User: My target is an MmcQ/YjbR family DNA-binding protein from Tessaracoccus. What site is involved for this nanobody?

Target: MPHAFDPHHPTLVRVRQLALALPGAAEKLVVGHPAFYTRKVFAYFGMSYKTGDTWTHNPVSVSVLLPDDERLALLEEARCFVPGYIGPAGFVGVLLDDATDWEEIGELLEESFRLTAGARLVAALDGRHRSS

Starting nanobody: QVQLQESGGGLVQPGGSLTLSCAASGYTRSIITMGWFRQAPGKENEGVAAIYIFDGAATYADSVKGRFTISRDNAKDTVYLRMNSLKPEDTAIYYCASLSALSGPNDEYDYWGQGTQVTVSS

Predicted complex (target, then binder):
Amino acid sequence: MPHAFDPHHPTLVRVRQLALALPGAAEKLVVGHPAFYTRKVFAYFGMSYKTGDTWTHNPVSVSVLLPDDERLALLEEARCFVPGYIGPAGFVGVLLDDATDWEEIGELLEESFRLTAGARLVAALDGRHRSS
Amino acid sequence: QVQLQESGGGLVQPGGSLTLSCAASGYTRSIITMGWFRQAPGKENEGVAAIYIFDGAATYADSVKGRFTISRDNAKDTVYLRMNSLKPEDTAIYYCASLSALSGPNDEYDYWGQGTQVTVSS
Repeated sequence: MPHAFDPHHPTLVRVRQLALALPGAAEKLVVGHPAFYTRKVFAYFGMSYKTGDTWTHNPVSVSVLLPDDERLALLEEARCFVPGYIGPAGFVGVLLDDATDWEEIGELLEESFRLTAGARLVAALDGRHRSS
Repeated sequence: QVQLQESGGGLVQPGGSLTLSCAASGYTRSIITMGWFRQAPGKENEGVAAIYIFDGAATYADSVKGRFTISRDNAKDTVYLRMNSLKPEDTAIYYCASLSALSGPNDEYDYWGQGTQVTVSS
């Protein structure tokens, strides 16, 4: 599949900056979409989703892995969705627009990182927080 | 942590049919794609067929299109490869593999089965 998004899309660039600031984070394409990973993927950009029989393709969005209770709570919000392909794994998608709270997005990315990166990288992040 | 178990390999005559099964266990809800690969003696590992677990969309290598069919039974976490019109060139060890939504550093399938031998000869 060709790229789902312009690699220079302003919102993707901003998500990338936040994701790649986390210790050991890198970027790849999975199912044609940008994915951010360490030991495991902790975020996807632009995943499509289905409402009833209608697909919304490649929305400007970020998807993160969260504990089930937090994911279900977020899914009560209109901006949140169950992304296609990765939803069953525990990812929740968040639509991004001019009203986006980017501090919240950074916190969601960090939480997903903490669930996926393993103790060594989490300790590296905690060391940064203590020194800042 | 996903474990994959293949079964259904064996000896078959040219023109014959065989169905391979791959049962997944462990944290199977993370799987986004399952596929079949094969390796003949002295050759590179070759992708044969893959299926997206979410919607059942399938892809095939050109060499097997029209002869092989991949399908899934999500209730059993099992994927099948039905192989018809088998040729001696299909002789190989067939491996089941899965790609997780959580797969890390590379784009390759992250869990692999042990393989099952398929031999097509008269």

Advisor: The site spans target strands (including Lys28, Val30, Tyr44 and Phe91), loops (Val31, Lys40, Val41, Tyr85, Ile86) and helical residues such as Pro88 and Ala89. All structures and outcomes here are computed, from comparisons of predicted interfaces, rather than measured. Numbering runs sequentially along each chain, without an antibody scheme.

User: What does the binder mutation S103T do in CDR3?

Advisor: It ranks far better and becomes the parent, the design that subsequent mutations build on. The starting nanobody has no reliable placement on the target, whereas Thr103 forms a backbone-to-backbone hydrogen bond with target Val41. Serine has the same backbone atoms, so threonine may help through its branched side chain, which favors an extended conformation.

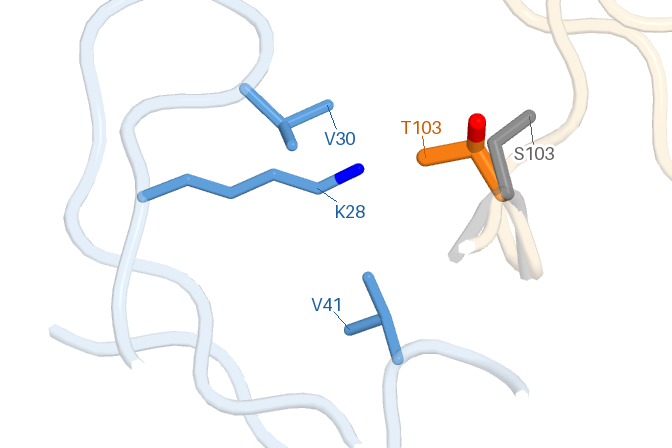
S103T with target Lys28, Val30 and Val41, showing the old side chain in gray, the new in orange and the target in blue. Dashes in these pictures mark polar contacts in a single prediction; a bond that most other predictions lack is treated as absent in the text.

User: What about I32H, D55I, G104A and D107N together?

Advisor: Predicted binding is sharply reduced, and the variant has no dependable pose. In the parent, Ile32 rests against target Tyr85 and Ile86, and Asp55 hydrogen-bonds to Tyr85. Target Lys28 makes a hydrogen bond with the backbone of binder Gly104 and a salt bridge with Asp107. Both patches are altered at once, so no single mutation can be blamed.

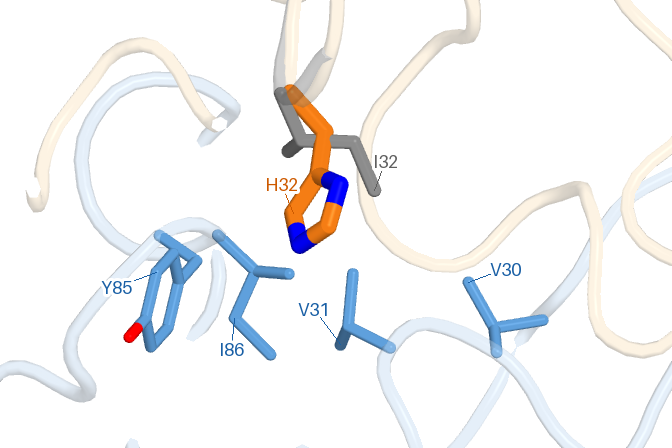
I32H laid onto the parent's pose, with target Val30, Val31, Tyr85 and Ile86.

User: And Y52D in CDR2?

Advisor: This variant is expected to be a much weaker binder. Binder Tyr52 lies against target Val31 and Tyr85, while aspartate reaches only Tyr85. The aromatic ring probably bridges a nonpolar surface that a short, charged side chain cannot cover.

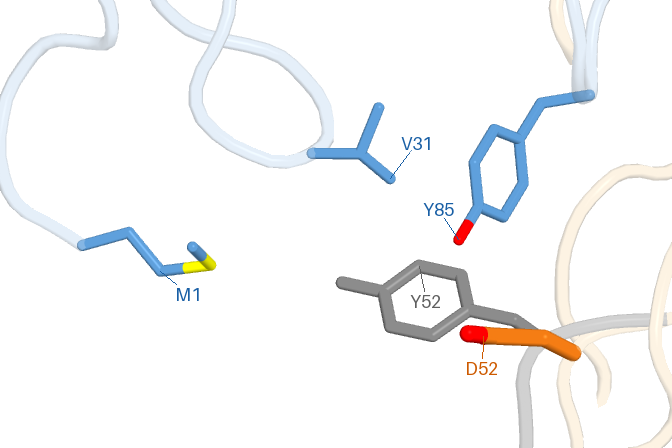
Y52D with target Met1, Val31 and Tyr85.

User: How does a variant with Y27L, D55N, T103D and N106G fare?

Advisor: It ranks far worse and cannot be placed with confidence. The parent's Tyr27 and Asn106 only graze target Ala89 and Lys28, respectively, while Asp55 and Thr103 hydrogen-bond to target Tyr85 and Val41. Changing the latter pair seems more disruptive, though neither mutation is isolated.

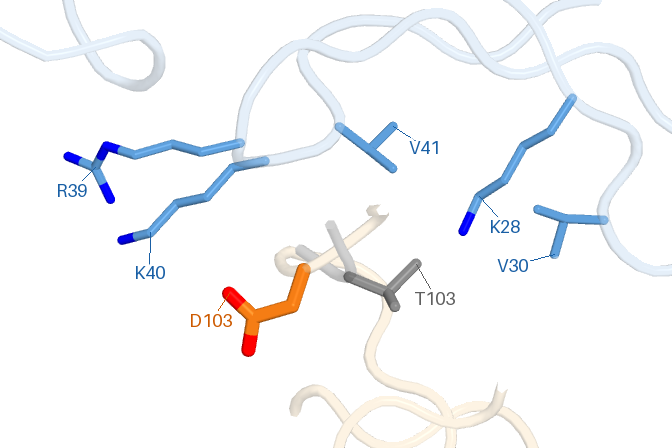
T103D with target Lys28, Val30, Arg39, Lys40 and Val41.

User: What happens with A57K?

Advisor: Predicted binding is essentially unchanged, and the parent stays. Neither alanine nor lysine at this CDR2 position keeps up a contact with the target, which probably explains why the added charge is tolerated.

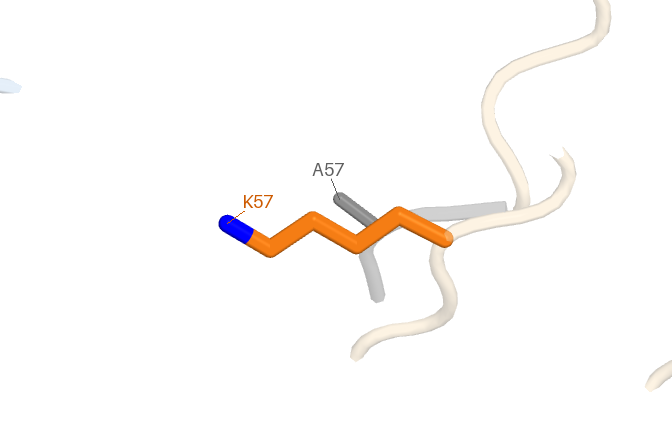
A57K, with no target residue close enough to draw.

User: And G104Y in CDR3?

Advisor: The variant ranks far worse. The backbone of binder Gly104 hydrogen-bonds to target Lys28, but with tyrosine no convincing complex emerges. The loop may need glycine's flexibility, or may lack room for a ring.

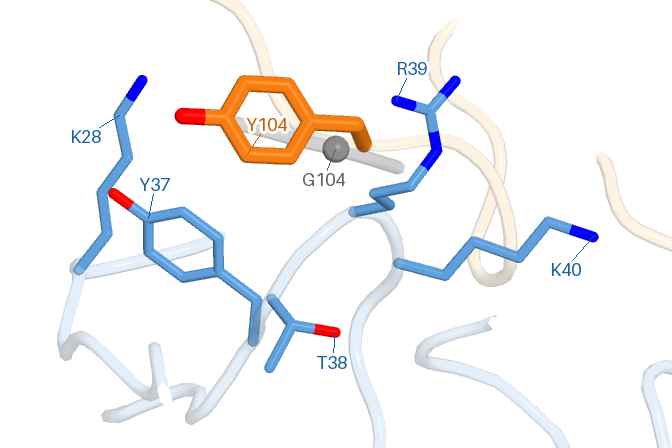
G104Y with target Lys28, Tyr37, Thr38, Arg39 and Lys40.

User: What about T33S, F54H, D55N and D107E?

Advisor: Predicted binding is greatly reduced, and the pose becomes uncertain. In the parent, Thr33 has no persistent contact, Phe54 leans on target Trp55, Gly84 and Tyr85, Asp55 hydrogen-bonds to Tyr85, and Asp107 pairs with target Lys28. These fairly conservative mutations still alter reach, polarity or charge, and their separate effects are unknown.

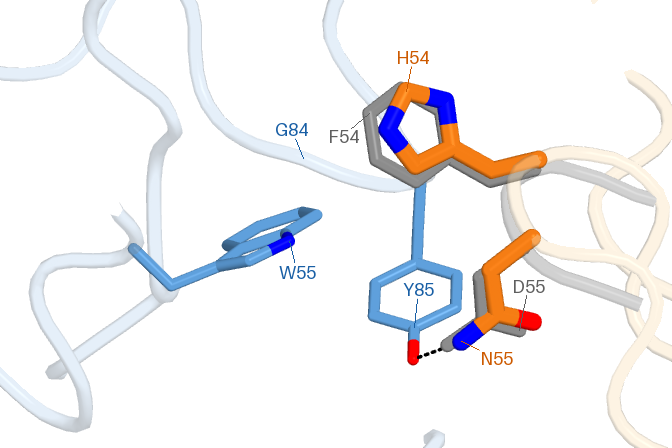
F54H and D55N with target Trp55, Gly84 and Tyr85.

User: What do L102K and D107Y do?

Advisor: They give a variant expected to be a far weaker binder, with no settled placement. The parent's Leu102 sits against target Lys40 and Phe91, so lysine would bring a positive charge beside another lysine and an aromatic ring. D107Y also removes the charge that pairs with target Lys28. Either could be responsible.

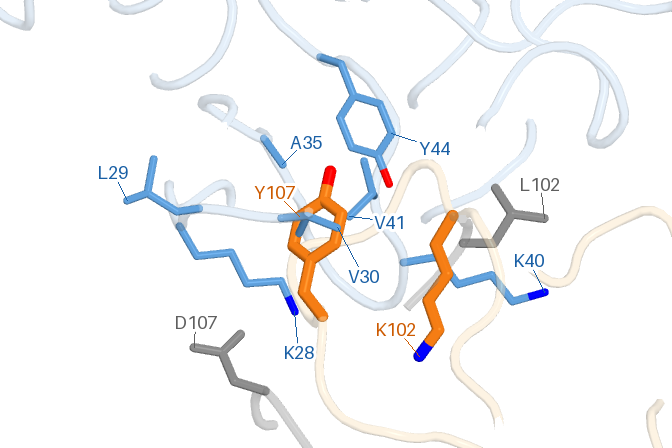
D107Y and L102K laid onto the parent's pose, with target residues including Lys28, Lys40 and Tyr44.

User: How about S30D, T33I, F54Q and A57K?

Advisor: This variant ranks better, and all four mutations pass into the new parent. Gln54 gives up phenylalanine's contacts with target Trp55 and Gly84, but stays against Tyr85 and adds a hydrogen bond to its backbone. In CDR1, Asp30 meets target Ala89 more fully than serine does, and Ile33 just reaches target Val31. Lys57 still has no lasting contact. The new hydrogen bond plausibly helps, but the gain belongs to the set.

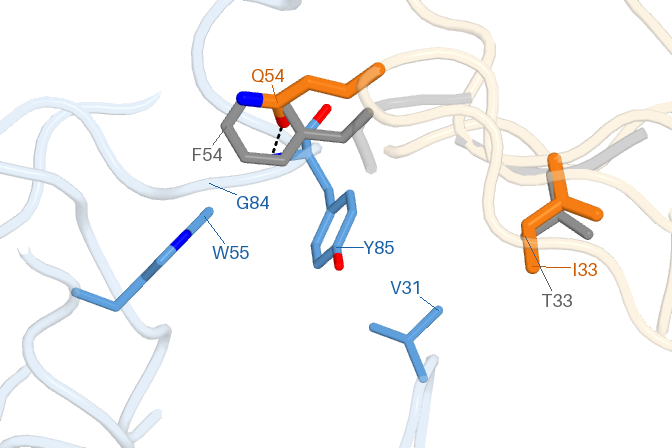
F54Q and T33I with target Val31, Trp55, Gly84 and Tyr85.

User: What comes of R29K, I32V, D55F and T103R?

Advisor: Predicted binding is much reduced, with no trustworthy pose. The parent's Arg29 only brushes target Pro88 and Ala89, but the other positions are more involved. Valine shortens binder residue 32 beside target Tyr85 and Ile86, and phenylalanine cannot make Asp55's side-chain hydrogen bond. Arginine adds bulk and charge where Thr103 meets target Val30 and Val41. Any of these might contribute.

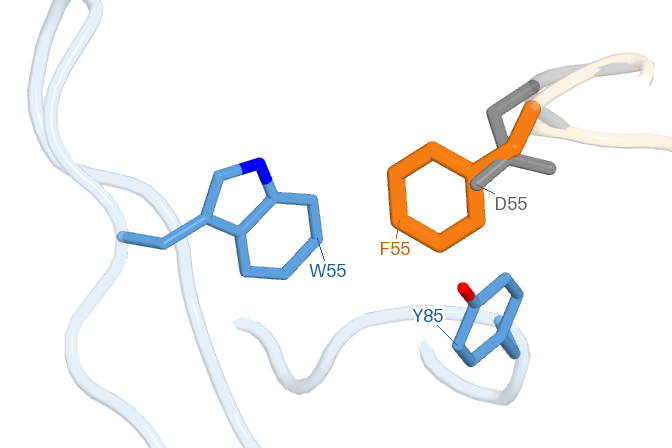
D55F laid onto the parent's pose, with target Trp55 and Tyr85.

User: And R29W with L102F?

Advisor: The pair ranks far worse. Phe102 keeps leucine's contacts with target Lys40, Leu65 and Phe91 and adds Ala89, while Trp29 skims only Pro88. Elsewhere, binder Ile33 settles against target Val31, and Asp30 loses its packing with Ala89. These contacts do not explain so large a drop.

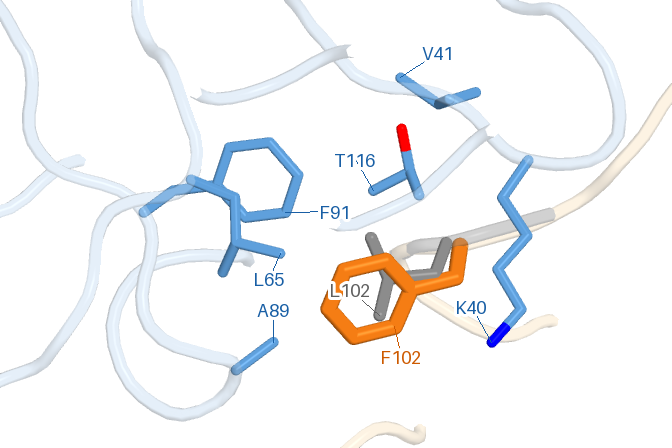
L102F with target Lys40, Val41, Leu65, Ala89, Phe91 and Thr116.

User: What about R29D, I32F, T103S and P105D?

Advisor: This variant is expected to be a much weaker binder, and its position on the target is unresolved. It reverses the favorable S103T and puts a charge where binder Pro105 rests on target Tyr37 and Arg39. It also enlarges binder residue 32 and flips the charge at 29. The reversal is a reasonable suspect, though it is not isolated here.

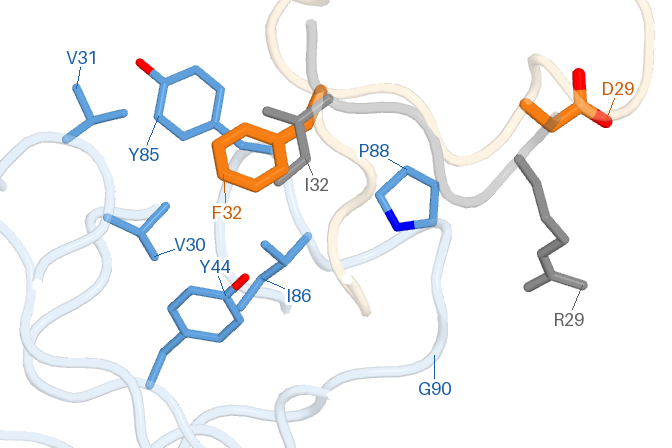
I32F and R29D with target residues including Tyr85, Ile86 and Pro88.

User: What does I32L do alone?

Advisor: Predicted binding is greatly reduced. Binder Ile32 contacts target Tyr85 and Ile86, whereas leucine keeps Tyr85 but trades Ile86 for Val31. The two side chains have the same size and similar hydrophobicity, so the fit appears to depend on where the chain branches.

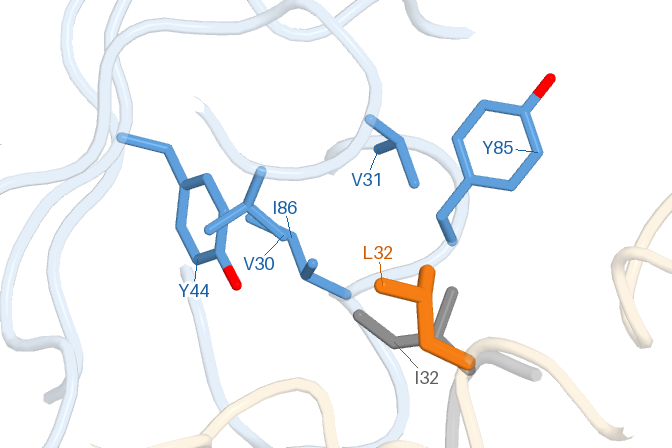
I32L with target Val30, Val31, Tyr44, Tyr85 and Ile86.

User: And I32V, L102D, T103W and P105N?

Advisor: That combination ranks far worse and yields no credible pose. Besides trimming Ile32, it makes two nonpolar binder residues polar: Leu102, beside target Leu65 and Phe91, and Pro105, beside target Tyr37. Tryptophan also puts a large ring where Thr103 meets target Val30. Lost packing and crowding are both possible causes.

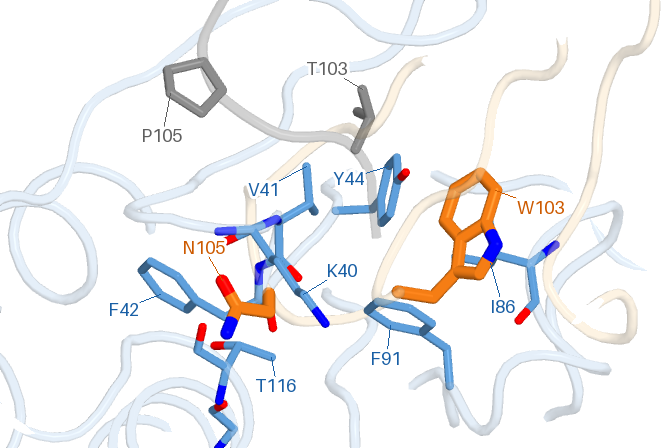
T103W and P105N laid onto the parent's pose, with target residues including Lys40, Val41, Tyr44 and Phe91.

User: How do Y27L and S100G fare?

Advisor: Predicted binding is improved, and this variant becomes the parent. Contacts at the mutated positions stay the same: residue 27 has no stable partner, and residue 100 lightly touches target Tyr44. However, binder Ala101 now nestles against target Phe91, while Asp30 loses its packing with target Ala89. Glycine may let CDR3 seat its neighbor better, but a contribution from Y27L cannot be excluded.

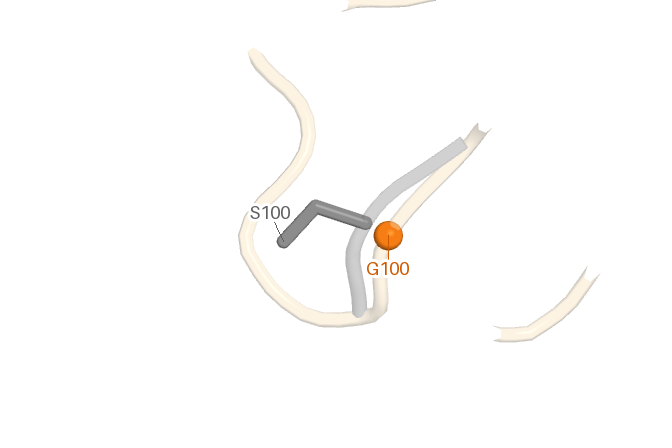
S100G, with no target residue near enough to be shown.

User: Which design is best overall?

Advisor: The one carrying Y27L, S30D, T33I, F54Q, A57K, S100G and S103T. It ranks far better than the start, and its interface is predicted with confidence.

Final nanobody: QVQLQESGGGLVQPGGSLTLSCAASGLTRDIIIMGWFRQAPGKENEGVAAIYIQDGKATYADSVKGRFTISRDNAKDTVYLRMNSLKPEDTAIYYCASLGALTGPNDEYDYWGQGTQVTVSS

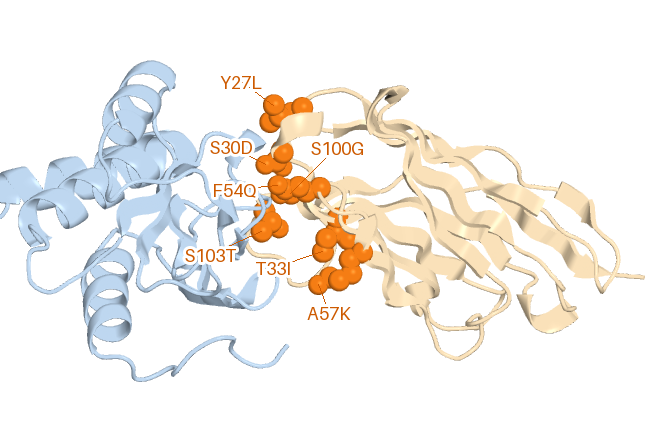
The whole final complex, with the target in pale blue, the binder in pale orange and side chains that differ from the start as orange spheres.

User: What does this target want from a binder?

Advisor: The predictions favor a binder that covers two patches. Around target Tyr85, they favor isoleucine at binder position 32, reaching Ile86, and an aromatic tyrosine at 52, reaching Val31. Single mutations support both. Polar Gln54 and Asp55 add hydrogen bonds to Tyr85, although neither is tested alone.

At the other patch, they favor a CDR3 that presents its backbone: binder Ala101 hydrogen-bonds to target Tyr44, Thr103 to Val41, and Gly104 and Asn106 to Lys28. Threonine at 103 and glycine at 104 have the clearest support. Modest nonpolar side chains complete the fit, with binder Ala101 and Leu102 against target Phe91 and Pro105 against target Tyr37.

The predictions argue against leucine at binder position 32, aspartate at 52, serine at 103 and a bulky ring at 104. Less directly, they also disfavor charged or large aromatic side chains at 102 and 103.